Nanobody replacements at the surface of DsrE

A tryptophan on a helix is the most distinctive residue of this site on the sulfur reduction protein DsrE from Chloroflexota. The site also includes four arginines, three acidic residues and a histidine, among nonpolar side chains.

The target sequence is: MSEAYKVIFHLDDYNSKRMGLTFSNIVNLFDDMSDENLEVELLVNGPAVKAFTKSNMHVLERVQQLAALGVDILLCRNALRVHGILHKDLPAEVEVVSSGVGWLVRRQAEDWIYIRP

The starting nanobody is: QVQLVESGGGSVQAGGSLRLSCAASGYTDDLQIMGWFRQAPGKEREGVAALIVSSGKTYYADSVKGRFTVSLDNAKNTVYLQMNSLKPEDTALYYCAADDYNPTRDFLYGGFEYWGQGTQVTVSA

The two are predicted to dock like this:
Amino acid sequence: MSEAYKVIFHLDDYNSKRMGLTFSNIVNLFDDMSDENLEVELLVNGPAVKAFTKSNMHVLERVQQLAALGVDILLCRNALRVHGILHKDLPAEVEVVSSGVGWLVRRQAEDWIYIRP
Amino acid sequence: QVQLVESGGGSVQAGGSLRLSCAASGYTDDLQIMGWFRQAPGKEREGVAALIVSSGKTYYADSVKGRFTVSLDNAKNTVYLQMNSLKPEDTALYYCAADDYNPTRDFLYGGFEYWGQGTQVTVSA
Repeated sequence: MSEAYKVIFHLDDYNSKRMGLTFSNIVNLFDDMSDENLEVELLVNGPAVKAFTKSNMHVLERVQQLAALGVDILLCRNALRVHGILHKDLPAEVEVVSSGVGWLVRRQAEDWIYIRP
Repeated sequence: QVQLVESGGGSVQAGGSLRLSCAASGYTDDLQIMGWFRQAPGKEREGVAALIVSSGKTYYADSVKGRFTVSLDNAKNTVYLQMNSLKPEDTALYYCAADDYNPTRDFLYGGFEYWGQGTQVTVSA
């Protein structure tokens, strides 16, 4: 397999069980498919962005774990603005996209595998 | 709220140069990115160049690489676009844009919060 599997995970709910499942699914994917070339993104929008601040130590630890695996963690700018989360509040390991939904549409048009745990 | 005011547009012959300026005012302390977009008649607005405020890192559309330079004067909250070797294809209304977040992956799609009213650049053959 010379081609990468391209996977985008979607987290849109501020819910500890959903977030935990999402993080675990990503980690398990890398463990299960360790012999494969993976490109993995985690797209966070809606209320879920509220968990992704550097002051939230539990989530920060998971963010750092995913970043160490090479996961791109992408937060929706519009959601961040709605919830009053400033750029300076974000962990260094995350990135921002202008529109979460727009990014999901583009990735799916590019045949990325969509997973919403 | 942030206000952006462009200046420096005008007419020039092909091969010439222009320097655009954009002064930012209002609540500018949280700005993360500033940039330039353009729109030719009958075409969609497209990203031209952007600059990350904190690092000075710059990004350019392929069509302008090597010809245009974006820069920032932090003391004046003013971003510049130096446009050299201008071509008739560069004719457009040029907009300054800025945002409180850093959407570097998709800035070319115009997802910025603050926009100026634009300054016309016309390049004659």

All structures here are computed, and every verdict on binding is a prediction drawn from a modelled interface, not a measurement. Numbering runs sequentially along each chain, without an antibody scheme. Every replacement is in the binder, and each variant is compared with the baseline, the best design up to that point.

Q: Is Gln32 to Thr likely to strengthen binding?

A: No, it probably weakens it. Gln32, in the binder's CDR1 loop, rests against the target's His87, and with Thr the model cannot place the binder reliably. The shorter, branched side chain may not reach the histidine.

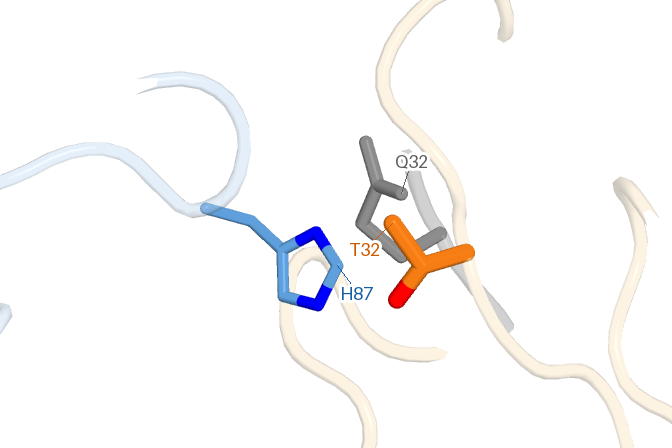
Gln32 to Thr beside target His87, with the old side chain gray, the new one orange and target residues blue. In every panel, a dashed line is a polar contact in that particular model; the description keeps to bonds found in a majority of the models.

Q: Would Asp106 to Asn be expected to mature affinity?

A: No, predicted affinity erodes. Asp106, in CDR3, forms a salt bridge with the target's Arg106, hydrogen bonds to both side chain and backbone of Ser98, and touches Val97 and Trp103. Asn keeps only the Ser98 side-chain bond and the Trp103 contact, and the binder's Pro103 also loses Val97. With shape nearly unchanged, the missing charge and hydrogen-bond acceptor are the likely causes.

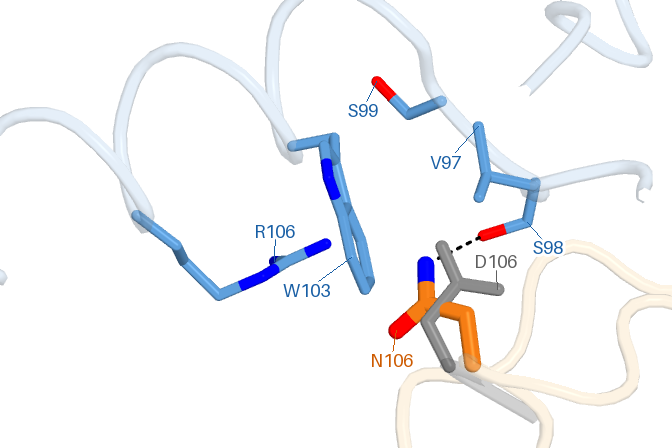
Asp106 to Asn with target Val97, Ser98, Trp103 and Arg106.

Q: How would predicted binding shift if the binder took on Tyr101 to Val?

A: It would likely weaken greatly. This CDR3 tyrosine lies against the target's Arg77, Leu80, Arg81, Ile85, Leu86 and His87, and hydrogen bonds to the Ile85 backbone. The Val variant finds no dependable position, presumably because a small side chain without a hydroxyl can neither fill that space nor make the bond.

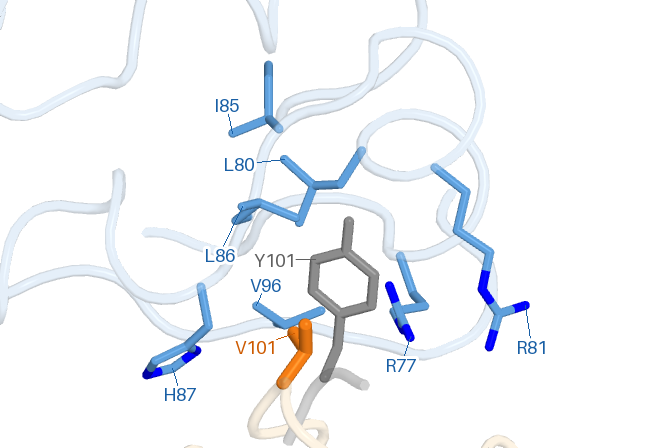
Tyr101 to Val among target Arg77, Leu80, Arg81, Ile85, Leu86 and His87.

Q: Are Tyr101 to His and Glu113 to Asp together likely to strengthen binding?

A: No, they probably weaken it, and the binder's placement becomes uncertain. His is shorter and more polar than Tyr, while Asp shortens the CDR3 side chain that forms a salt bridge with the target's Arg81. Either could cost contacts, and the pair does not reveal which matters more.

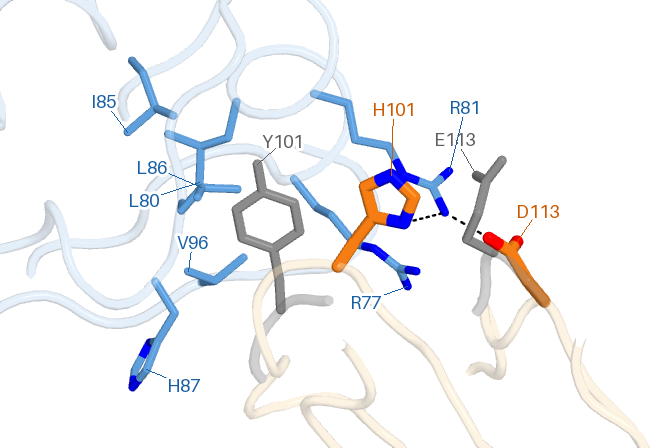
Tyr101 to His and Glu113 to Asp, with target Arg77, Arg81, Ile85 and His87.

Q: Would Asp99 to Glu count as affinity-maturing in the model?

A: No, computed affinity falls. Like Asp, Glu at this CDR3 position touches the target's Arg77 and forms salt bridges with Arg77 and Arg81. However, the binder's Pro103 loses contact with target Ser98, suggesting that the extra carbon nudges the loop.

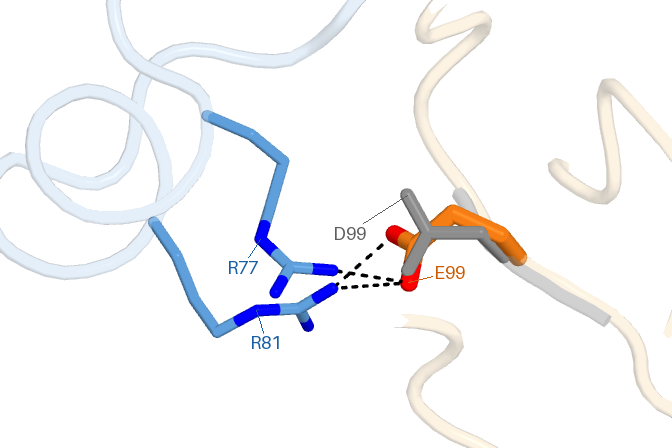
Asp99 to Glu facing target Arg77 and Arg81.

Q: What shift in binding is expected from Phe112 to Gly?

A: It would likely weaken. Phe112 in CDR3 only grazes the target's Arg77, yet the Gly variant has no reliable placement. So faint a contact explains little, and the ring may instead support the loop's shape.

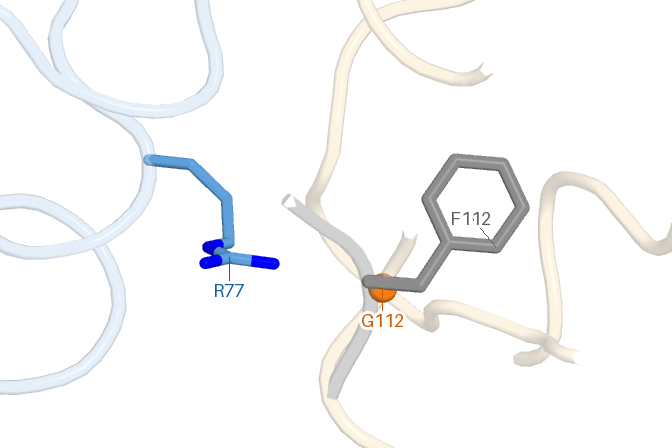
Phe112 to Gly, laid onto the baseline's pose near target Arg77.

Q: Is Gly111 to Ser likely to strengthen binding?

A: No, it is probably neutral. Gly111 in CDR3 just brushes the target's Arg77 and Ser98. Ser111 forms a hydrogen bond to Arg77 through its backbone, but a new bond can merely replace one with water. The baseline is still the starting design.

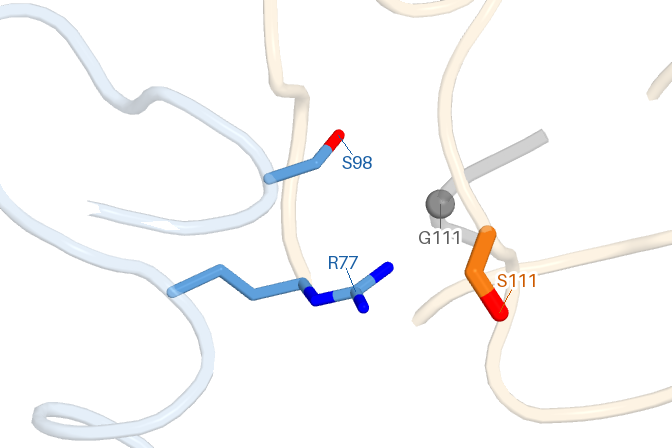
Gly111 to Ser beside target Arg77 and Ser98.

Q: Would Asn102 to Ile with Asp106 to Ser be expected to mature affinity?

A: No, predicted affinity erodes sharply, and no trustworthy arrangement emerges. Asn102 in CDR3 has only glancing contact with the target's His87 and Val96, whereas Asp106 holds Ser98 and Arg106. Losing the acid is a plausible cause, given the earlier Asn result, but Ile may contribute too.

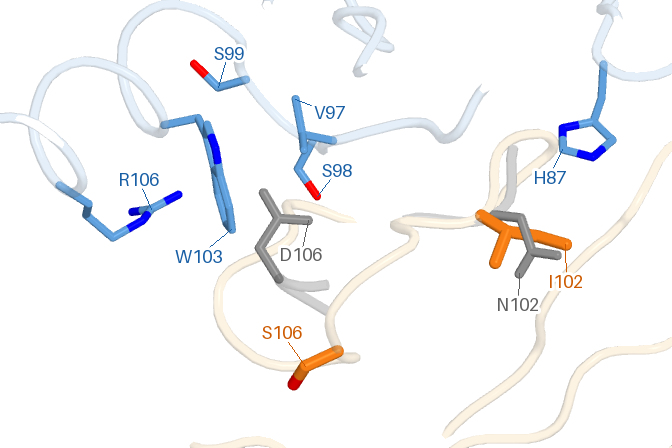
Asn102 to Ile and Asp106 to Ser, laid onto the baseline's pose near target His87, Ser98 and Arg106.

Q: How would modelled binding shift with Gly111 to Leu?

A: It would probably strengthen. Where Gly hardly reaches the target, Leu sits against its Ser98. The larger nonpolar side chain may cover surface that neither Gly nor Ser can. This variant becomes the baseline.

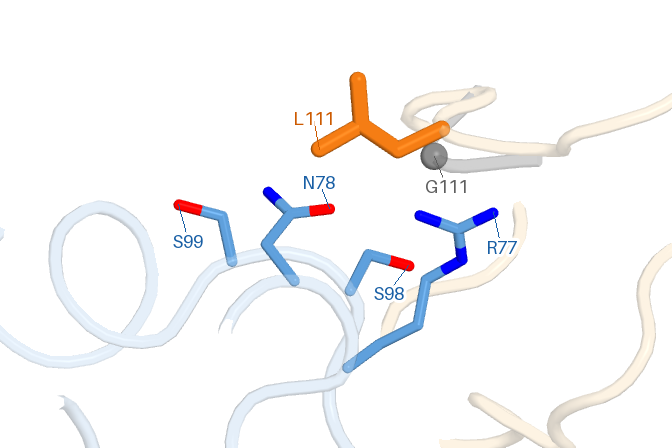
Gly111 to Leu near target Arg77, Asn78, Ser98 and Ser99.

Q: Is Arg105 to His likely to strengthen binding?

A: No, it probably weakens it severely. Arg105 in CDR3 forms salt bridges with the target's Glu41, Asp72 and Glu95 and leans on Trp103, despite the like charge of target Arg107 nearby. With His the model finds no convincing fit. A shorter, mostly neutral side chain seems unable to serve three acids.

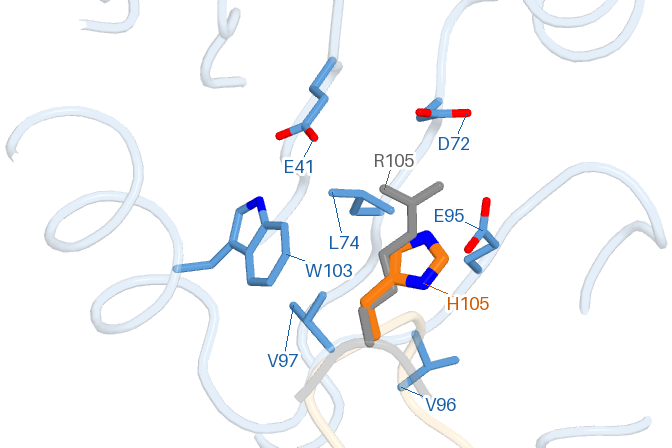
Arg105 to His, laid onto the baseline's pose with target Glu41, Asp72, Glu95 and Trp103.

Q: Would Asp99 to Trp be predicted to mature affinity?

A: No, expected affinity drops steeply. In this baseline Asp99 touches the target's Arg77 and pairs with its charge. Trp leaves the placement unresolved, probably because it removes the charge and adds bulk where even Glu is unfavorable.

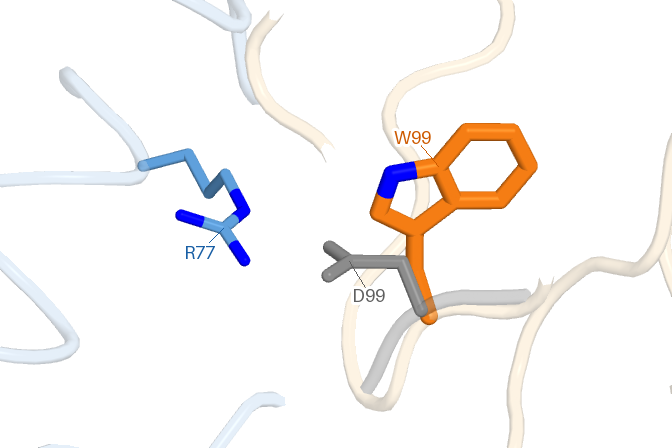
Asp99 to Trp, laid onto the baseline's pose at target Arg77.

Q: How is binding predicted to shift with Asn102 to Tyr?

A: It would likely weaken. Asn102 now rests on the target's His87, while Tyr only skims His87 and Val96. Elsewhere, binder Asp99 regains its salt bridge to Arg81 and binder Thr104 gains hydrogen bonds to Glu95 and the Val96 backbone. But binder Arg105 fits less closely against Asp72, and binder Asp106 leaves the target's Trp103. The loop apparently resettles, losing more than it gains.

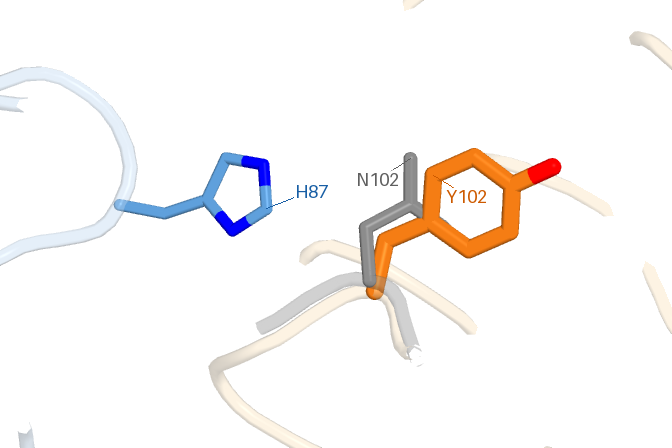
Asn102 to Tyr beside target His87.

Q: Is Asp99 to Tyr likely to strengthen binding?

A: No, it probably weakens it greatly. Tyr cannot form the salt bridge to the target's Arg77, and the model fails to settle on a position. Taken with Glu and Trp, this suggests the spot needs a side chain both short and acidic.

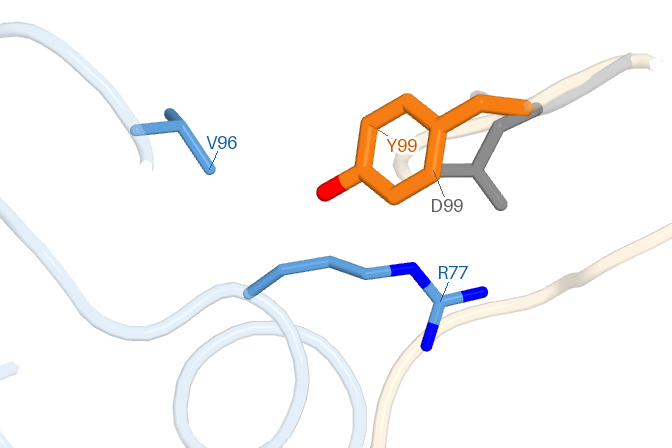
Asp99 to Tyr, laid onto the baseline's pose near target Arg77 and Val96.

Q: Would Pro103 to Phe with Leu111 to Gly be expected to mature affinity?

A: Yes, predicted affinity improves. Phe103 in CDR3 meets the same target residues as Pro, namely Val96, Val97 and Ser98, perhaps covering them more fully. Gly111 gives up the Ser98 contact, and its backbone hydrogen bonds to Arg77. Because Gly111 restores the original residue, this variant differs from the start only by Phe103, which accounts for its advantage over that design. Both replacements enter the baseline.

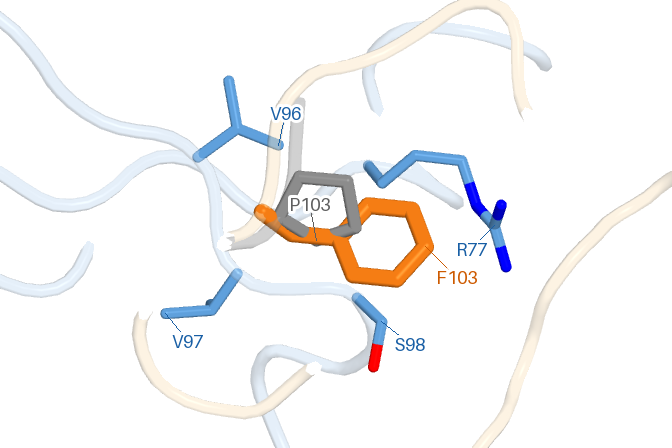
Pro103 to Phe against target Val96, Val97 and Ser98.

Q: How would computed binding shift if the binder took on Phe103 to Ser?

A: It would likely weaken greatly. Ser still touches the target's Val97 and Ser98 but loses Val96. A small polar group is probably a poor cover for these valines, which nonpolar Pro and especially Phe appear to suit.

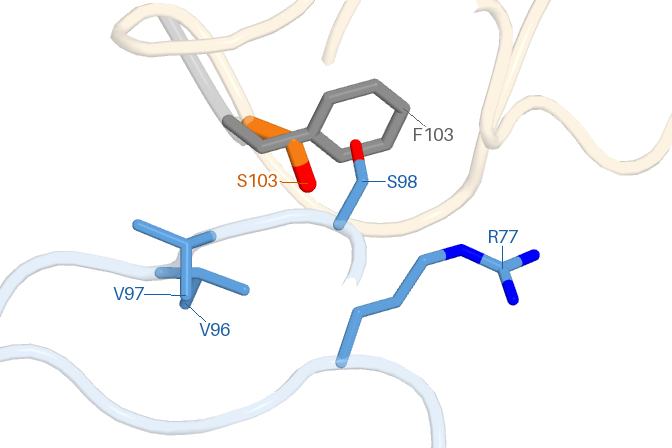
Phe103 to Ser with target Val96, Val97 and Ser98.

Q: Is Arg105 to Asn likely to strengthen binding?

A: No, it probably weakens it. Asn hydrogen bonds to the target's Glu95 and still touches Trp103, but all three salt bridges vanish, along with the packing on Asp72 and Leu74. As with His, the loss of length and charge seems to outweigh any relief from repulsion by target Arg107.

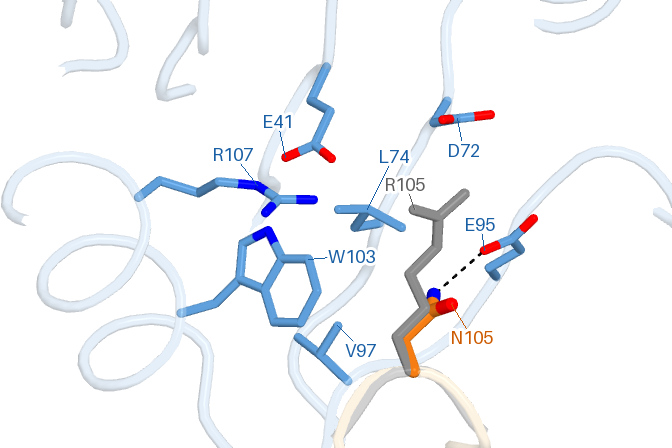
Arg105 to Asn with target Glu41, Asp72, Leu74, Glu95 and Trp103.

Q: Would Phe107 to Trp count as affinity-maturing in the model?

A: Yes, computed affinity rises. Neither ring at this CDR3 position makes lasting contact with the target, and binder Phe103 even loses target Val96, so the contacts do not explain the gain. Trp may brace the loop from within. It is carried into the baseline.

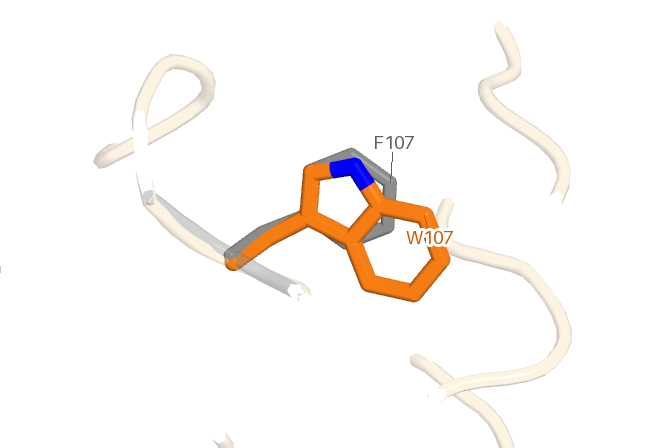
Phe107 to Trp, with no target residue close enough to draw.

Q: What shift in binding is expected from Asp100 to Ser with Tyr101 to Leu?

A: It would likely weaken greatly. Asp and Ser at CDR3 position 100 both just graze the target's His87. Leu101 keeps Arg77, Leu80 and His87 but loses Arg81, Ile85, Leu86 and the backbone hydrogen bond. Binder Gln32 gains a bond to His87 and binder Phe103 reaches Arg77 and Val96, without making up the deficit. The missing tyrosine is the likelier cause, although the two replacements are not separated.

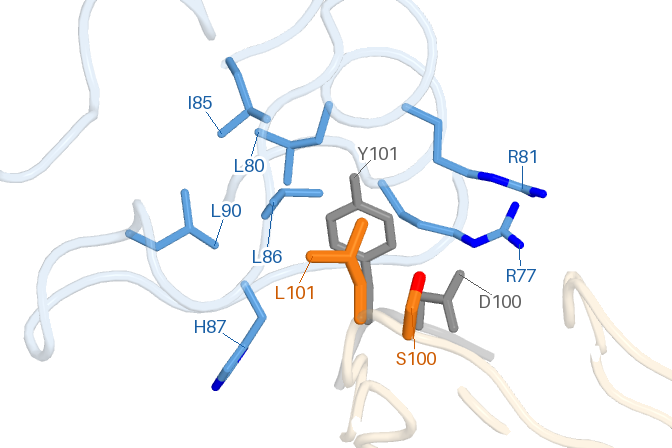
Asp100 to Ser and Tyr101 to Leu, with target Arg77, Leu80, Arg81, Ile85, Leu86 and His87.

The best design overall carries Pro103 to Phe and Phe107 to Trp. Its interface is confidently modelled, and it is predicted to bind far better than the start.

Its sequence is: QVQLVESGGGSVQAGGSLRLSCAASGYTDDLQIMGWFRQAPGKEREGVAALIVSSGKTYYADSVKGRFTVSLDNAKNTVYLQMNSLKPEDTALYYCAADDYNFTRDWLYGGFEYWGQGTQVTVSA

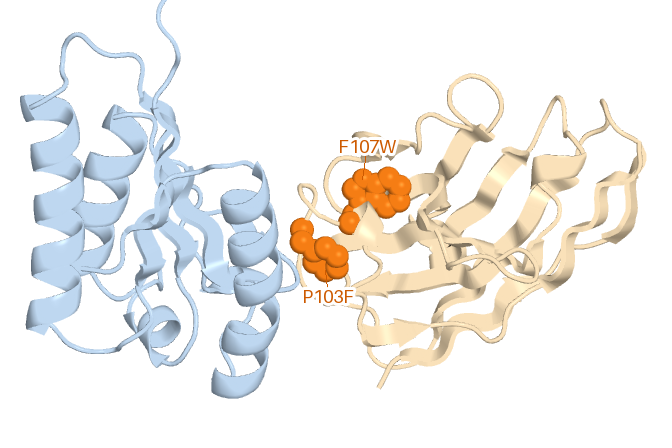
The final complex, with the target pale blue, the binder pale orange and side chains that differ from the start as orange spheres.

The predictions favor an interface carried mainly by CDR3. Binder position 101 wants tyrosine, to fill the space between target Arg77 and His87 and bond to the Ile85 backbone. Position 105 wants arginine, long and positive, for target Glu41, Asp72 and Glu95. Position 99 wants a short acid facing target Arg77 and Arg81, and position 106 an aspartate at target Ser98. Position 103 does best with a large nonpolar ring over target Val97 and Ser98.

Around this core, the models favor keeping the binder's Gln32, Asn102 and Phe112 and placing Trp at 107. Glu113 supplies another salt bridge to target Arg81, though it is never varied alone, and position 111 accepts Gly, Ser or Leu. The changes to avoid, by these predictions, are neutralizing 99, 105 or 106, adding bulk at 99 or 102, shrinking 101, and putting a small polar side chain at 103.